# Fitting a minibinder to a GntR family regulator

How can a small protein grip a surface where positive charges, polar groups and greasy side chains lie side by side? Covering such a site displaces water, and new interactions must repay that cost. Here the target is a GntR family transcriptional regulator, and the binder has 65 residues.

Target sequence: MDFEPDRPRWRQVADVLRRRIADGTYTPGSRVPSVLALSAEFGIATSTSQKVHRSLRAEGLTHTQPGAGTFVSQRPPEDLTPTPADA

Starting binder: SEEEEFRMFDRALAEAEEEARRRGSAGIYRWFREFVAERYPELDPEAVELAADAVREFLERLAAQ

This is the structural model for those sequences.
């Protein structure tokens, strides 16, 4: 991957993964590539890959199951399901 | 600081990879959590899980070669 020099690499990689989640390349419930796998694919440091993972989790796009790994969430947190208004 | 946490993460990952080579155990990521938590108590638990998952994947790839 060719990185734009004026933006952090971790953000650019995170954008790629968000797109893969959004377009179904990474299906809900599937395993997210590990820190080492991301480093190998994108040619980035493992600490940069850690930032990528943290960003996706903070947005609710992924979740961690202790002892099992990190997985794509079933529904993004930005999917606001309106309840009938307390109108 | 964020820089200190990243250095701890890199160091913990390197130690886990070396130990995994010595032990060759598929269960290393669970053991790794206990090992790293004792030595790096300030390391975020999520970071520990990410490192353990990476070691698990690394061992699986080596076994597949």
């Amino acid at each position: 991957m060719d990185f734009e020099p004026d933006r952090p690499r971790w953000r650019q990689v995170a954008d790629v993964l968000r797109r893969r989640i959004a377009d179904g390349t990474y299906t809900p419930g599937s395993r997210v590539p590990s820190v080492l796998a991301l480093s190998a694919e994108f040619g980035i440091a493992t600490s940069t890959s850690q930032k990528v993972h943290r960003s996706l989790r903070a947005e609710g796009l992924t979740h961690t199951q202790p002892g099992a790994g990190t997985f794509v969430s079933q529904r993004p947190p930005e999917d606001l399901t309106p309840t009938p208004a307390d109108a | 600081s964020e820089e200190e946490e990243f250095r701890m993460f890199d160091r913990a990952l390197a130690e886990a990879e070396e130990e995994a080579r010595r032990r060759g155990s598929a269960g290393i990521y669970r053991w790794f959590r206990e090992f790293v938590a004792e030595r790096y108590p300030e390391l975020d638990p999520e970071a520990v899980e990410l490192a353990a998952d990476a070691v698990r994947e690394f061992l699986e790839r080596l076994a597949a070669q």

All structures and outcomes here come from computation, not experiment. Each mutant is built on the working design, the best binder so far.

## The target's helical face

The starting model has no reliable placement on the target, so the contacts of binder Ala47 and Leu50, in helix 3, are unknown. Is Ala47Ser with Leu50Phe an improvement or a regression?

Result: A predicted improvement, and both are kept. Binder Ser47 hydrogen-bonds to target Gln50 and Arg54, while Phe50 lies against target Val35, Gln50, His53 and Arg54. Either mutation could help settle the binder.

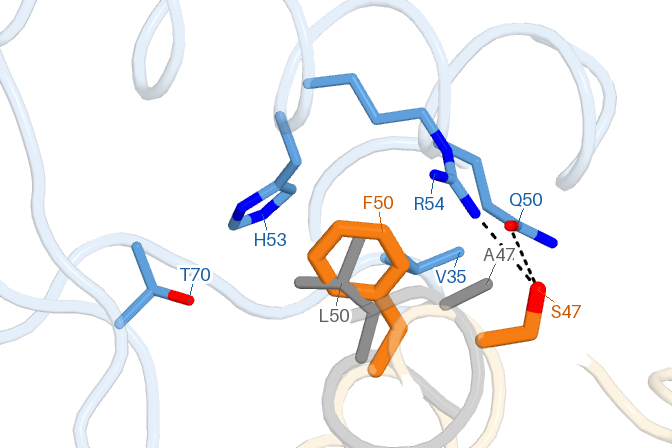
Leu50Phe and Ala47Ser near target Val35, Gln50, His53 and Arg54, with old side chains gray, new ones orange and target residues blue. Here and below, any dashes link polar atoms that lie close in one sampled model; the discussion ignores those that don't recur across predictions.

Binder Phe6, in helix 1, rests against target Ser47 and Gln50. Is Phe6Asp worth making for tighter binding?

Result: Yes, the predicted gain is large, and it is kept. Asp6 still touches target Ser47 and forms a salt bridge with target Lys51, as binder Glu2 now does. Binder Phe9 and Asp10 also gain contacts with target Ser47. Complementary charge probably seats the helix better.

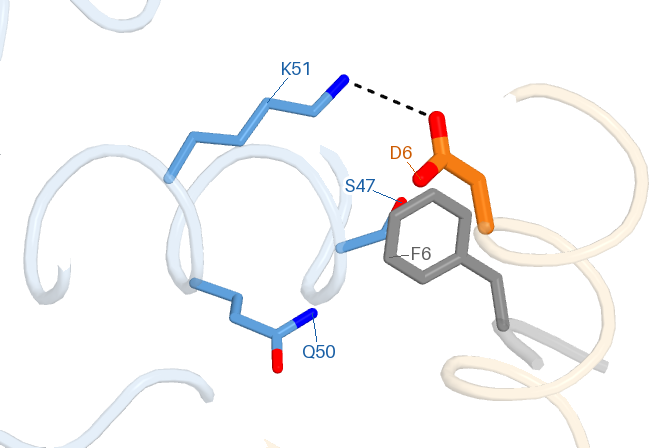
Phe6Asp beside target Ser47, Gln50 and Lys51.

Binder Glu17, in helix 1, touches target Leu36, and Glu46, in helix 3, forms salt bridges with target Arg54 and Arg57. Which way does binding move with Glu17Met and Glu46Ile?

Result: Upward in the model, and both are kept. Met17 touches target Leu36 and Ile46 meets target Arg57 and Thr64, while several other contacts shift. Methionine may suit the greasy leucine better than glutamate does, though this mutant cannot apportion credit.

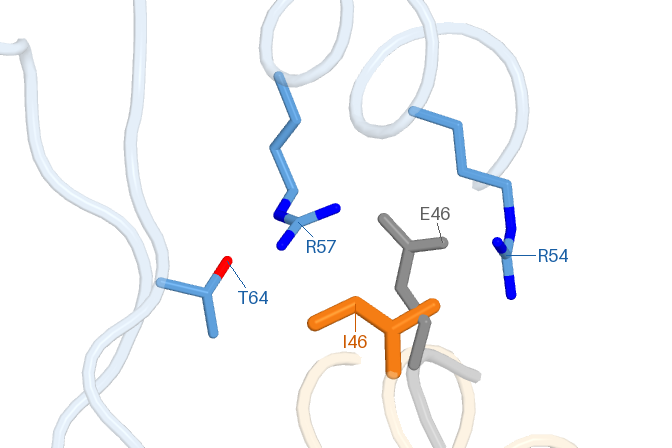
Glu46Ile beside target Arg54, Arg57 and Thr64.

Binder Phe9, in helix 1, covers target Val35, Thr46, Ser47 and Gln50, while Arg56, in helix 3, lies against the like-charged target Arg31. Is binding stronger or weaker with Phe9Gln and Arg56Lys?

Result: Much weaker, by prediction, so both are dropped. Gln9 only grazes target Ser47 and Gln50. Lys56 hydrogen-bonds to the backbone of target Gly67, and binder Glu49 loses its bond there. Losing the broad ring is a plausible cause, though it is not tested alone.

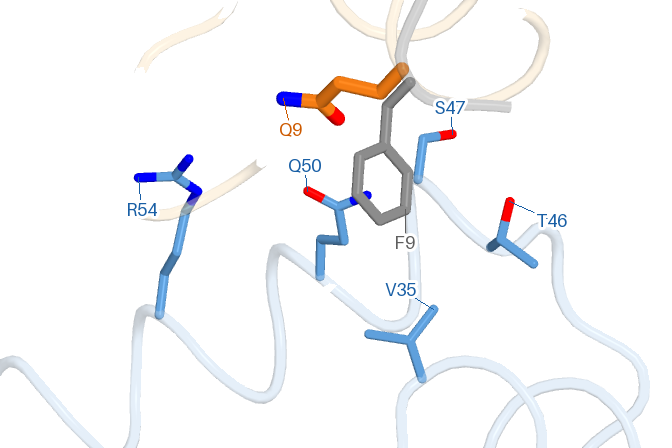
Phe9Gln beside target Val35, Thr46, Ser47 and Gln50.

Binder Phe50 nestles among target Val35, Gln50, His53, Arg54 and Arg57. Does Phe50Thr tighten or loosen binding?

Result: Loosened, by the look of the model, so Phe50 stays. Threonine makes only glancing contacts and is probably too short to fill this space.

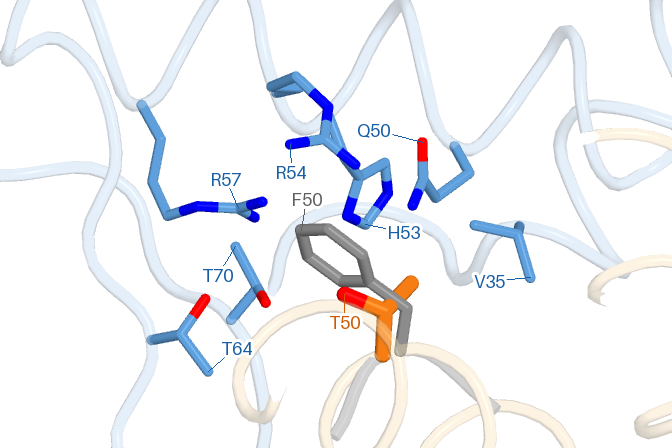
Phe50Thr among target Val35, Gln50, His53, Arg54 and Arg57.

In helix 1, binder Glu2 pairs with target Lys51, and Asp10 hydrogen-bonds to target Thr46 and Ser47. Is Glu2Arg with Asp10Thr an improvement or a regression?

Result: A predicted regression, and neither is kept. Arg2 finds no lasting partner, Thr10 merely brushes target Thr46, and binder Asp6 loses its salt bridge. Lost charge pairing and lost hydrogen bonds may both contribute.

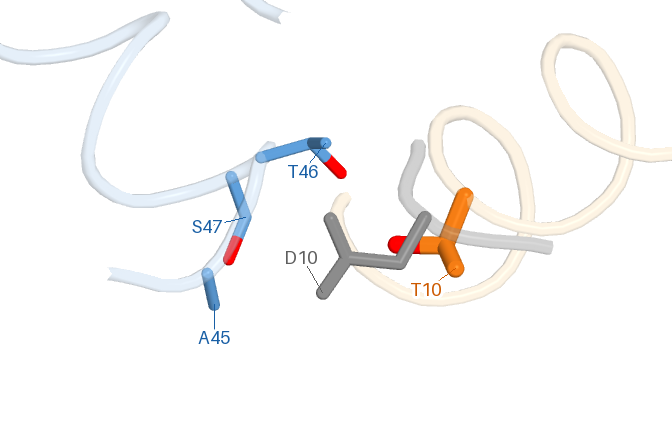
Asp10Thr beside target Ala45, Thr46 and Ser47.

## The glycine loop and the basic side chains

Binder Ala52, in helix 3, has no persistent contact with the target. Is Ala52Tyr worth making?

Result: Likely yes, since predicted binding improves, and it joins the working design. Tyr52 reaches target Gly67. Glycine has no side chain, which probably lets the ring lie close to the loop's backbone.

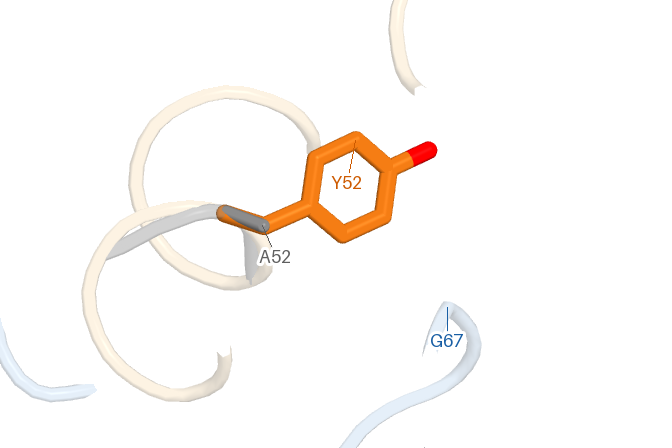
Ala52Tyr beside target Gly67.

Binder Asp6 touches target Ser47 and pairs with target Lys51, while Tyr29, in helix 2, touches target Gly67. Which way does binding move with Asp6Tyr and Tyr29His?

Result: Downward, as computed, and both are dropped. Tyr6 offers target Lys51 a hydrogen bond in place of the salt bridge, and His29 loses hold of the loop. Either change could explain the decline.

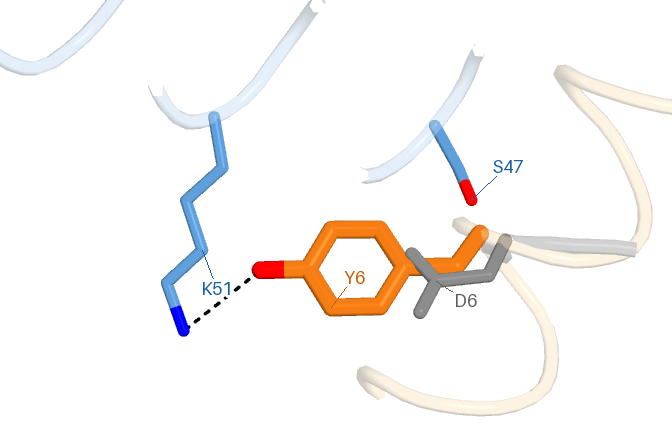
Asp6Tyr beside target Ser47 and Lys51.

Binder Ile46 leans on target Arg54 and Arg57, and Asp6 pairs with target Lys51. Is binding stronger or weaker with Asp6Thr and Ile46Asp?

Result: Weaker in the prediction, so the working design stands. Asp46 forms salt bridges with both arginines, but Thr6 has none with the lysine, and binder Phe50 loses target Val35. The new bridges apparently do not cover those losses.

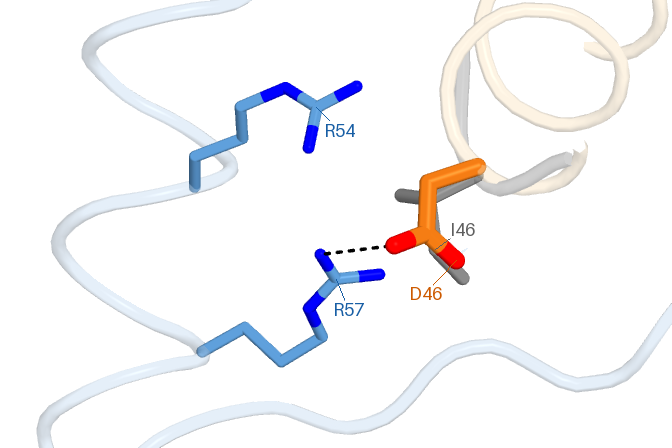
Ile46Asp beside target Arg54 and Arg57.

Binder Tyr52 rests on target Gly67, and Arg61, late in helix 3, skims target Leu36 and Ala37. Do Tyr52Phe and Arg61Phe tighten or loosen binding?

Result: Seemingly neither, in the model, and they are not kept. Phe52 retains the loop contact, suggesting that the hydroxyl is dispensable. Phe61 has no steady partner.

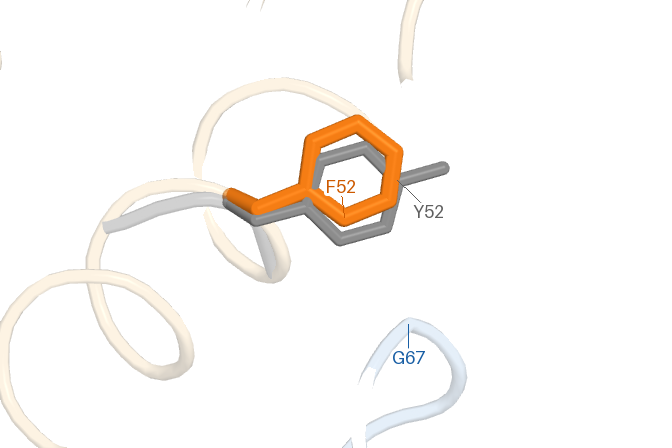
Tyr52Phe beside target Gly67.

## Around target His53 and Leu36

Binder Glu2 pairs with target Lys51, and Phe50 fills the space by target Val35 and His53. Is Glu2Trp with Phe50Gln an improvement or a regression?

Result: A large predicted regression, and both are dropped. Trp2 makes no lasting contact. The binder's new glutamine hydrogen-bonds to target His53 but gives up the ring's other partners. Lost packing and the missing salt bridge probably add up.

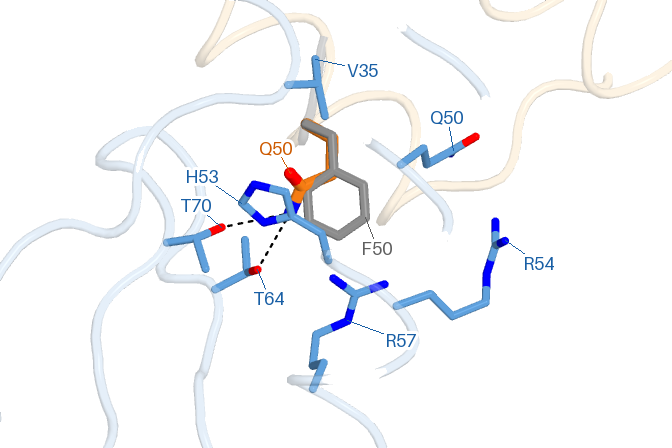
Phe50Gln among target Val35, Gln50, His53, Arg54 and Arg57.

Binder Ser47 hydrogen-bonds to target Gln50 and Arg54. Is Ser47Glu worth making?

Result: Probably not, as predicted binding looks unchanged, and serine stays. Glu47 bonds to and lies against target Gln50, perhaps offsetting the lost bond to the arginine and some lost packing by binder Phe50.

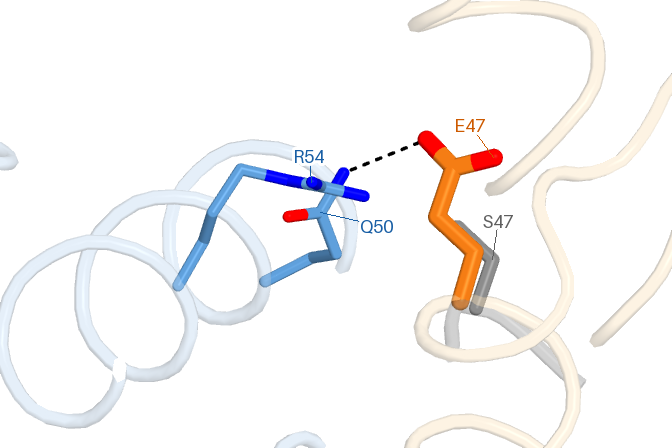
Ser47Glu beside target Gln50 and Arg54.

Binder Phe50 contacts target Val35, Gln50, His53, Arg54 and Arg57, while Glu57, in helix 3, hydrogen-bonds to target Ser34. Which way does binding move with Phe50Tyr and Glu57Arg?

Result: Predicted binding stays flat, and neither is kept. Tyr50 retains all but the arginine contacts, so another aromatic ring seems adequate. Binder Arg57 touches target Ser34 and Arg31, where packing may balance charge repulsion.

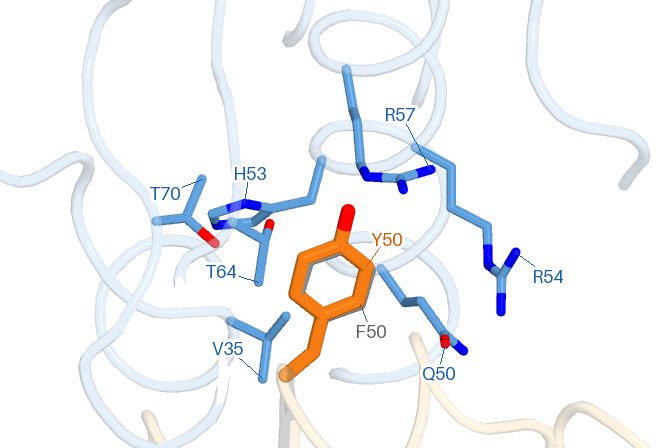
Phe50Tyr among target Val35, Gln50, His53, Arg54 and Arg57.

Binder Met17 lies against target Leu36. Is binding stronger or weaker with Met17Leu?

Result: About equal, by prediction, so methionine stays. Leucine makes the same contact, suggesting that either greasy side chain serves.

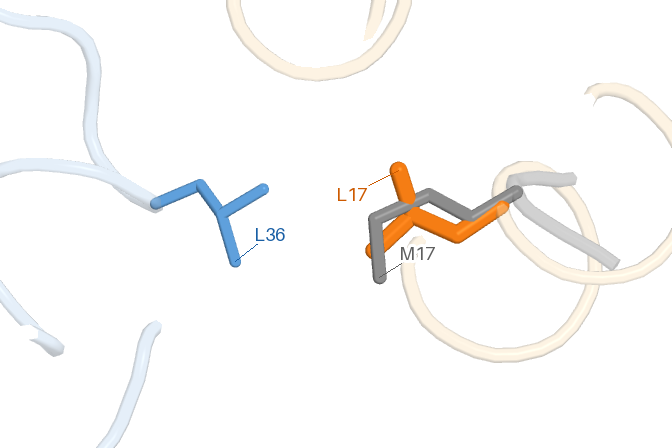
Met17Leu beside target Leu36.

Binder Ile46 touches target Arg54 and Arg57. Does restoring glutamate with Ile46Glu tighten or loosen binding?

Result: Neither, as modelled, and isoleucine stays. Both salt bridges return, but binder Phe50 loses target Val35 and Arg54. The tie hints that the earlier paired gain owed more to Glu17Met.

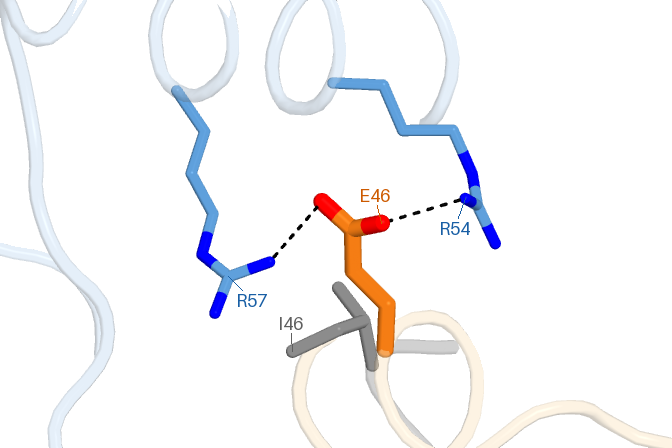
Ile46Glu beside target Arg54 and Arg57.

Binder Tyr29 touches target Gly67, and Phe50 sits against target His53 and its neighbours. Is Tyr29Arg with Phe50Tyr an improvement or a regression?

Result: Neither, since predicted binding is on par, and the working design stands. Arg29 only brushes target Pro66 and Gly67, while Tyr50 again covers target Val35, Gln50 and His53. The ring at binder position 29 appears nonessential.

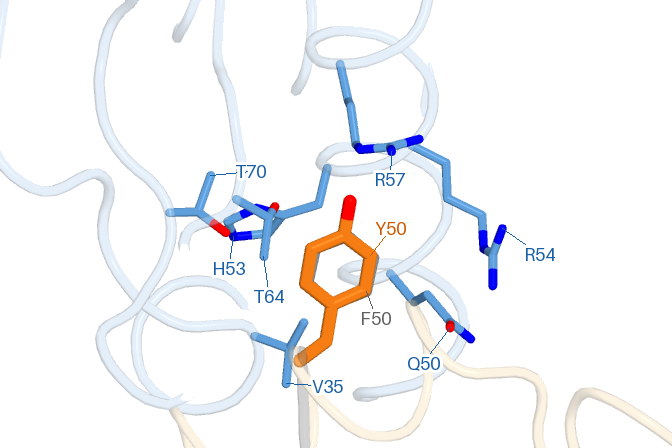
Phe50Tyr beside target Val35, Gln50, His53, Arg54 and Arg57.

## The whole interface

The best design carries Phe6Asp, Glu17Met, Glu46Ile, Ala47Ser, Leu50Phe and Ala52Tyr. It has a confidently modelled interface and is predicted to bind far better than the start.

Final binder: SEEEEDRMFDRALAEAMEEARRRGSAGIYRWFREFVAERYPELDPISVEFAYDAVREFLERLAAQ

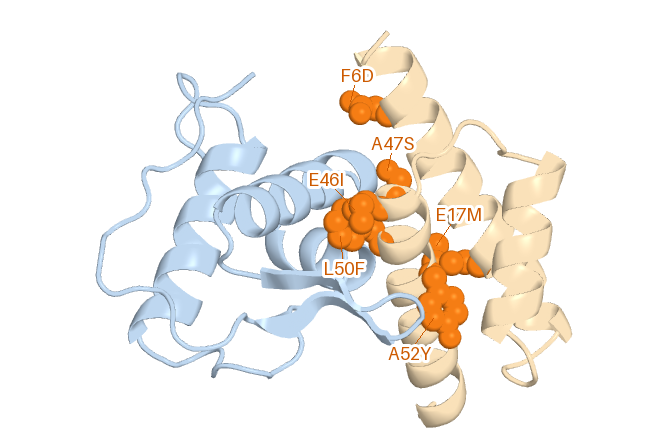
The final complex, with the target pale blue, the binder pale orange and side chains that differ from the start as orange spheres.

The predictions favor aromatic packing flanked by acids. Binder position 50 suits phenylalanine or tyrosine against target Val35, Gln50 and His53, and position 52 suits a ring against target Gly67. Position 6 suits aspartate facing target Lys51. Evidence from paired mutations also supports keeping binder Phe9, Glu2 and Asp10, and placing methionine or leucine at position 17 against target Leu36.

Binder positions 46 and 47 are more forgiving, each accepting glutamate without predicted gain or loss. The models argue against small or polar nonaromatic replacements for the binder's rings at 9 and 50, and against removing its acids at 2, 6 and 10. They also give no reason to add salt bridges to target Arg54 and Arg57 at the expense of nearby packing.